The target is a histidine triad (HIT) protein from Pseudonocardiaceae.

Target sequence: MAELRRMPATTSSGECVFCAIGTGQAPAAFVHEDDDFVAIVDLRPVTTGHLLVLPRAHHADLASLPAPAGARMFTIAQALAAALRRTDLQCEAINLFLADGKAAGQEIPHVHLHVIPRFAGDGFVMNADWRVRTKEELTEVAAKVRAAR

Starting minibinder sequence: RKPVEVNPEEMKEFIEDDLPEEDKKDFEKIKVLKAVLRLEPEKAKSGRIIPVAVFDVIYLVNGEKKTVLVKSGYDGGELVKQ

Here is the predicted structure of the unmutated complex.
Amino acid sequence: MAELRRMPATTSSGECVFCAIGTGQAPAAFVHEDDDFVAIVDLRPVTTGHLLVLPRAHHADLASLPAPAGARMFTIAQALAAALRRTDLQCEAINLFLADGKAAGQEIPHVHLHVIPRFAGDGFVMNADWRVRTKEELTEVAAKVRAAR
Amino acid sequence: RKPVEVNPEEMKEFIEDDLPEEDKKDFEKIKVLKAVLRLEPEKAKSGRIIPVAVFDVIYLVNGEKKTVLVKSGYDGGELVKQ
């Protein structure tokens, strides 16, 4: 199967495409707009109605995103998820997803929160080694995370 | 909904599947000169009206300038070709 190609991350002048969308310099189908945030229809959707919530301000990753902005983005995503369920799309579930970093699949370095409507048989699968880990493995990881806080 | 010129250096892989067959043979030699993104409302196979990204791309191959349109709408996604 042919895979989707990466969206361009920049304009011809080198500006971040998501910044350009946030300032009206690039086209997008908006579903939310306020002074600090927008939400748009994803042009390369996982499913019909796949939305992106993003700050107008450029924050490349979670480390640079102020916590109040993250909280606001989540609140907007909750409202959009509820709105998706009220449409005639008949979505059965919602995934919220944020890729922080290349290893997570982040293609455009401007934080954006995915709101993905899900349908029976929609073909989107998270595949991993789903092996149940031992108590010792889990305890060790938990201790490392607590120590790094 | 103003069209935007996107970075042509990022577009070469994006157009690959939409190139004419004769140009696919010379894919490594293709240079994208310009790409413009616009949104168009289109009717998907499902009957829904969806926003479709249209990339209007000018490229050079073997000394010849050519154009290709790449539509990214998939009911709505990019797998739906018009």

All structures and binding outcomes here are computed, and none has been measured.

What happens when the binder's Pro3, in its opening loop, changes to Ser?

Prediction: The change is helpful, and this candidate becomes the reference. Proline only grazes the target's Pro27, while serine brushes both Gln25 and Pro27. Farther away, binder Asp18 gains a salt bridge with target Arg5. A more flexible loop may let the binder settle differently.

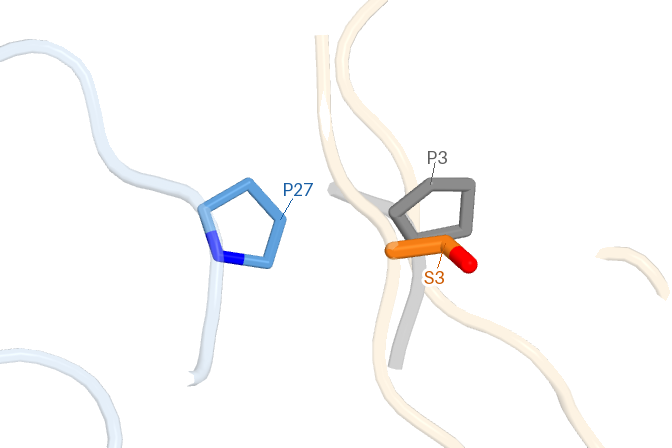
Binder Pro3 to Ser beside target Pro27, with the old side chain gray, the new one orange and the target blue. Only one of the repeated predictions is pictured each time, with dashes for its possible hydrogen bonds; the text counts only contacts that most of the models share.

How does the binder fare with Asn7 to Ser and Gly76 to His in its loops, plus Ser72 to Leu in its third strand?

Prediction: It scores far below the reference and cannot be placed reliably on the target. In the reference, Asn7 packs against and hydrogen-bonds to target Thr10, Ser72 bonds to the backbone of target Leu43, and Gly76 makes only faint contact. Disrupted hydrogen bonds are a plausible cause, but no single change can be blamed.

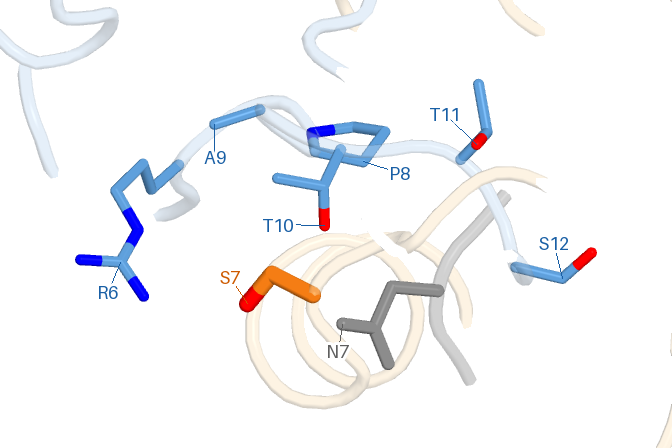
Asn7 to Ser, overlaid on the reference pose near target Ala9, Thr10 and Thr11.

What if the binder's loop residue Val6 changes to Trp and strand residue Ser72 to Tyr?

Prediction: A large loss. Trp6 keeps valine's contact with target Pro8 and reaches Val17, while Tyr72 bonds to target Arg44 in place of the Leu43 backbone. Binder Phe55 leaves target Met7 and Pro8 for Leu43, suggesting that the added bulk disturbs neighbouring packing.

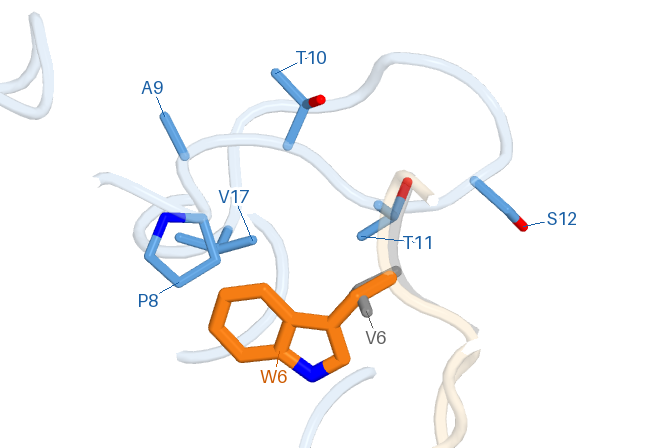
Val6 to Trp, with target Pro8 through Ser12 and Val17.

What comes of changing Phe14 to Tyr in the binder's helix and Leu39 to Gly in its first strand?

Prediction: The pair is very harmful, leaving no dependable bound structure. Phe14 normally lies against target Arg5 and Met7, and Leu39 against target Pro27 and Ala28. Glycine removes a hydrophobic side chain and can loosen a strand, though this candidate cannot separate the two changes.

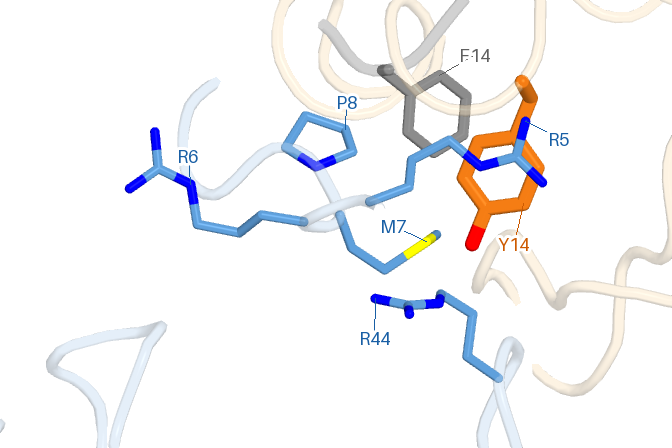
Phe14 to Tyr, superimposed on the reference pose beside target Arg5 through Pro8.

How does Met11 to Tyr in the binder's helix compare?

Prediction: It falls far below the reference. Both side chains touch target Pro8, but with tyrosine, binder Glu10 loses its packing against target Ala9 and its bond to the Thr10 backbone. Binder Ser72 also loses its bond to target Leu43. The rigid ring probably fits less easily than flexible methionine.

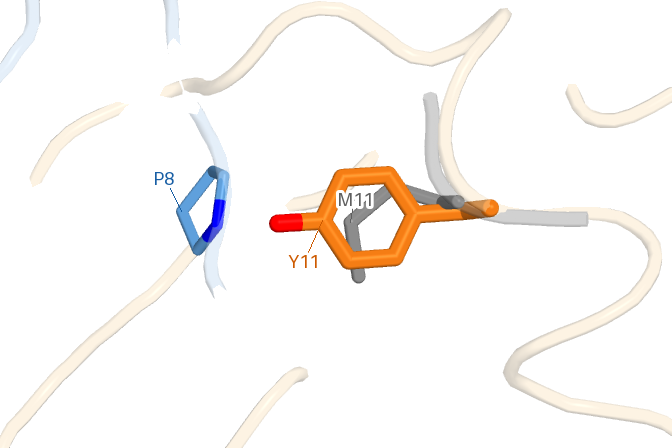
Met11 to Tyr next to target Pro8.

What about Glu5 to Asp in the binder's opening loop, with Phe14 to Tyr and Asp17 to Glu in its helix?

Prediction: The set is harmless, scoring about level, and is not kept. Asp5 preserves the backbone bond to target Ser12, Tyr14 adds bonds to the target's Arg6 and Met7 backbone, and Glu17 gains a salt bridge with target Arg5. Binder Tyr74, however, leaves target Val41. Tolerance of Tyr14 here points to Gly39 as the likelier cause of their earlier joint loss.

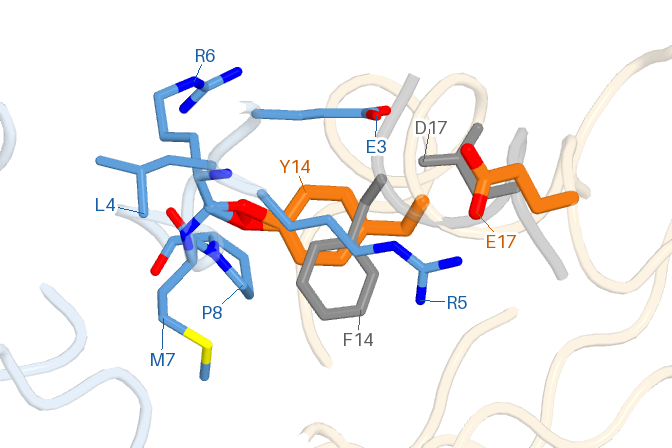
Phe14 to Tyr and Asp17 to Glu along target Glu3 through Pro8.

Suppose the binder's loop residue Asn7 changes to Leu and strand residue Leu39 to Arg?

Prediction: The loss is large, and no trustworthy pose emerges. Leucine's side chain cannot hydrogen-bond to target Thr10 as asparagine's does, and arginine brings charge to the target's nonpolar Pro27 and Ala28. Either mismatch could be responsible.

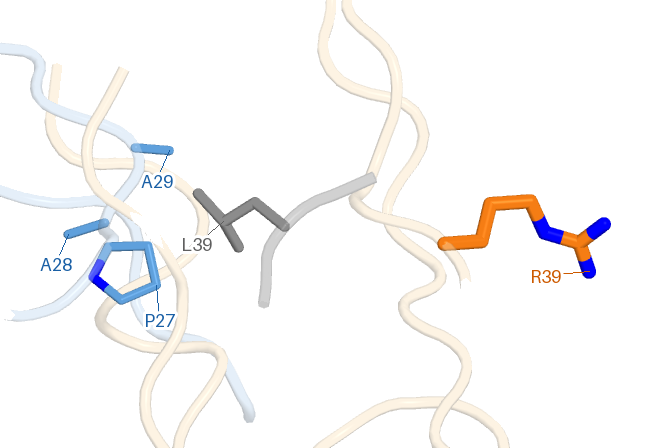
Leu39 to Arg, laid over the reference pose near target Pro27, Ala28 and Ala29.

Does changing the binder's loop residue Asp75 to Asn matter?

Prediction: It is essentially neutral, so the reference stays. Aspartate only skims target Thr48, and asparagine holds no lasting contact, while binder Arg48 picks up target Leu89. The charge at position 75 seems dispensable.

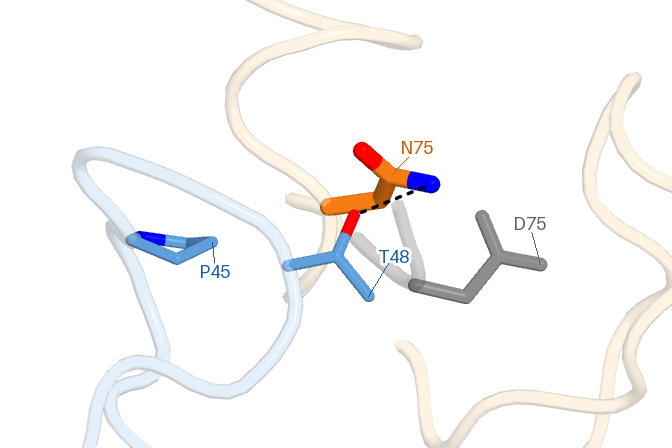
Asp75 to Asn near target Pro45 and Thr48, with the old binder overlaid on the new pose.

What follows from Val6 to Asn in the binder's opening loop and Leu39 to Phe in its first strand?

Prediction: This candidate scores far below the reference, with its placement uncertain. Val6 had rested on target Pro8, and Leu39 on target Pro27 and Ala28. Asparagine may be too polar for the former patch, or phenylalanine too bulky for the latter.

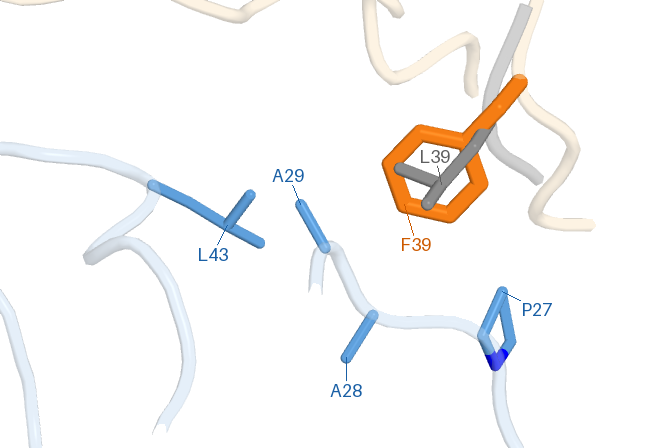
Leu39 to Phe, placed on the reference pose by target Pro27, Ala28, Ala29 and Leu43.

How does the binder respond to Phe55 to His in its second strand and Asp75 to Leu in a loop?

Prediction: Together they are strongly harmful, and the bound arrangement is unresolved. Phe55 had covered target Met7 and Pro8, a nonpolar surface that histidine probably suits less well. Asp75 hardly engaged the target, but leucine there could carry its own cost.

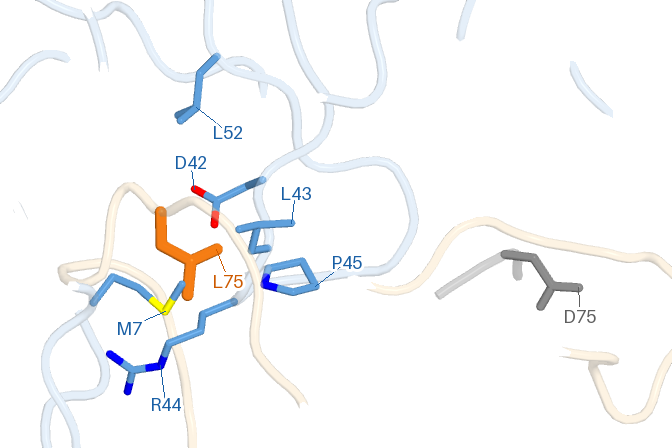
Asp75 to Leu, overlaid on the reference pose with target Met7, Asp42 through Pro45, and Leu52.

What is the effect of Glu10 to Tyr in the binder's helix?

Prediction: A large loss follows. Glutamate packs against target Pro8 and Ala9 and hydrogen-bonds to the Ala9 and Thr10 backbone and the Thr10 side chain. Tyrosine trades all this for contact with target Arg6, and binder Asp18 loses its salt bridge. A carboxylate can accept several hydrogen bonds at once, which likely suits this target loop.

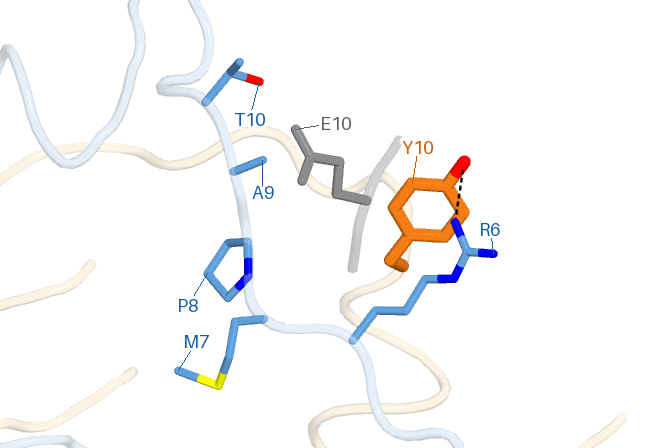
Glu10 to Tyr beside target Arg6 through Thr10.

Where does Tyr74 to Phe, in a binder loop, leave the design?

Prediction: About level with the reference, which is retained. Without its hydroxyl, the ring exchanges packing against target Val41, Thr48 and Gly49 for Pro45. Binder Gly76 gains a backbone bond to target Thr48 and binder Leu39 reaches target Leu43, perhaps offsetting what is lost.

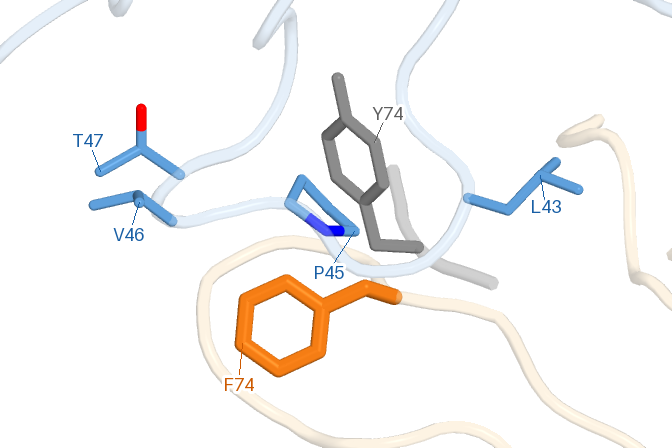
Tyr74 to Phe near target Leu43, Pro45, Val46 and Thr47, with the old binder set on the new pose.

What if Glu13 changes to Asp in the binder's helix, with Leu37 to Ile and Arg48 to Ala in its strands?

Prediction: The combination scores below the reference. Positions 13 and 37 touch the target only lightly before and after, whereas Ala48 gives up a salt bridge with target Asp88 and makes no steady contact instead. That may explain the loss, although binder Tyr74 also slips off target Val41.

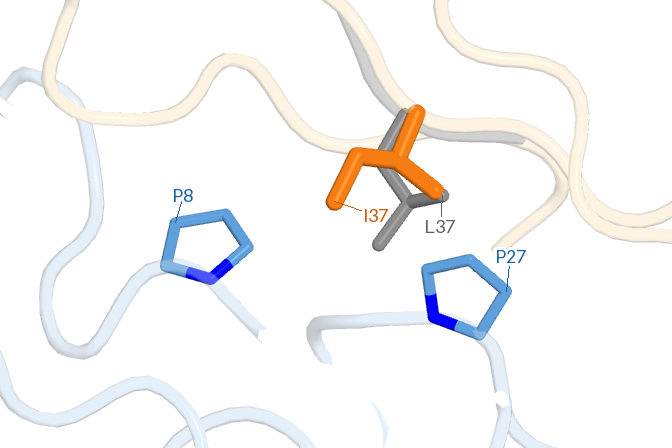
Leu37 to Ile with target Pro8 and Pro27.

How does Glu10 to Phe in the binder's helix turn out?

Prediction: It is very harmful. Phenylalanine's side chain cannot reproduce glutamate's hydrogen bonds to target Ala9 and Thr10, and it finds no stable contact. Both aromatic replacements fare poorly on their own, supporting the importance of that polar network.

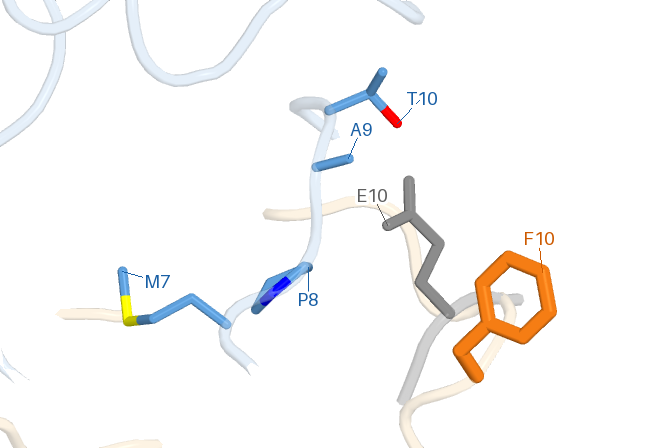
Glu10 to Phe beside target Met7 through Thr10.

What results from Phe14 to Thr in the binder's helix and Arg48 to Phe in its second strand?

Prediction: A gain, and both changes enter the reference. Thr14 gives up phenylalanine's contacts with target Arg5 and Met7 and bonds to the Arg6 backbone. Phe48 replaces the salt bridge with packing against target Asp88 and Leu89. Binder Leu39 and Pro51 gain contact with target Leu43, though binder Ser72 loses its bond there. Better hydrophobic packing may be the reason, but neither change can take sole credit.

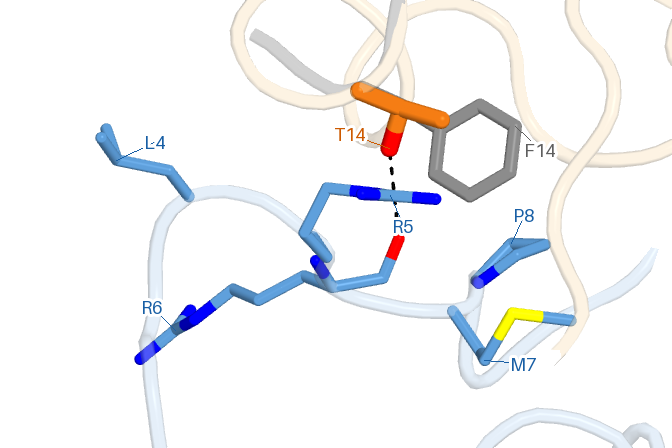
Phe14 to Thr alongside target Leu4 through Pro8.

What happens with Glu42 to Tyr and Lys65 to Glu in the binder's strands, plus Gly76 to Glu in a loop?

Prediction: The candidate scores above the reference and replaces it. None of the new side chains touches the target steadily, so their own contacts do not explain the gain. Elsewhere, binder Tyr74 moves from target Pro45 and Val46 to Leu4 and the Arg5 backbone. Binder Thr14 gains a backbone bond to target Arg5, while binder Ala53 leaves target Leu43.

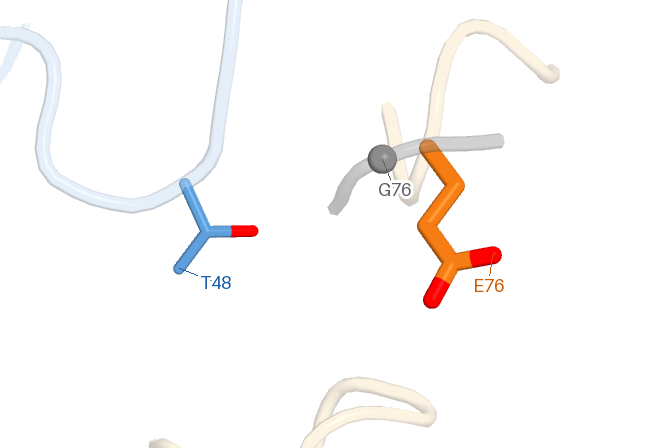
Gly76 to Glu near target Thr48.

The best design overall carries Pro3 to Ser, Phe14 to Thr, Glu42 to Tyr, Arg48 to Phe, Lys65 to Glu and Gly76 to Glu. It shows a large predicted gain over the start, with a confidently modelled interface.

Its sequence: RKSVEVNPEEMKETIEDDLPEEDKKDFEKIKVLKAVLRLEPYKAKSGFIIPVAVFDVIYLVNGEEKTVLVKSGYDEGELVKQ

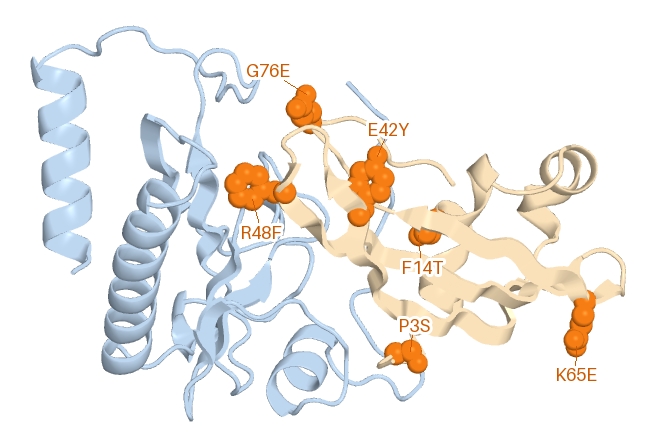
The whole final complex, with the target pale blue, the binder pale orange and side chains that differ from the start as orange spheres.

What does this target want from a binder?

The predictions favor a close polar fit to the target's loop from Ala9 to Ser12, made by the binder's Glu10 carboxylate, Asn7 amide and Glu5 backbone. Glu10 has the clearest support from single changes. Beside this network, they favor nonpolar side chains of the existing sizes: binder Val6, Met11 and Phe55 around target Pro8, binder Val4 and Leu39 on target Pro27, and binder Pro51 against target Ala29, Val41 and Leu43.

They also favor, as a pair, a small hydrogen-bonding Thr14 near target Arg5 and Arg6 and an aromatic Phe48 against target Asp88 and Leu89. In the best model, acidic binder Asp18 pairs with target Arg5, and earlier candidates tolerate conservative changes at binder positions 5, 74 and 75.

The predictions argue against aromatic rings at binder position 10 and tyrosine at 11. Less certainly, because these changes come in combinations, they disfavor bulky or polar residues at 6, replacing Asn7, glycine, arginine or phenylalanine at 39, alanine at 48, histidine at 55 and large side chains at 72.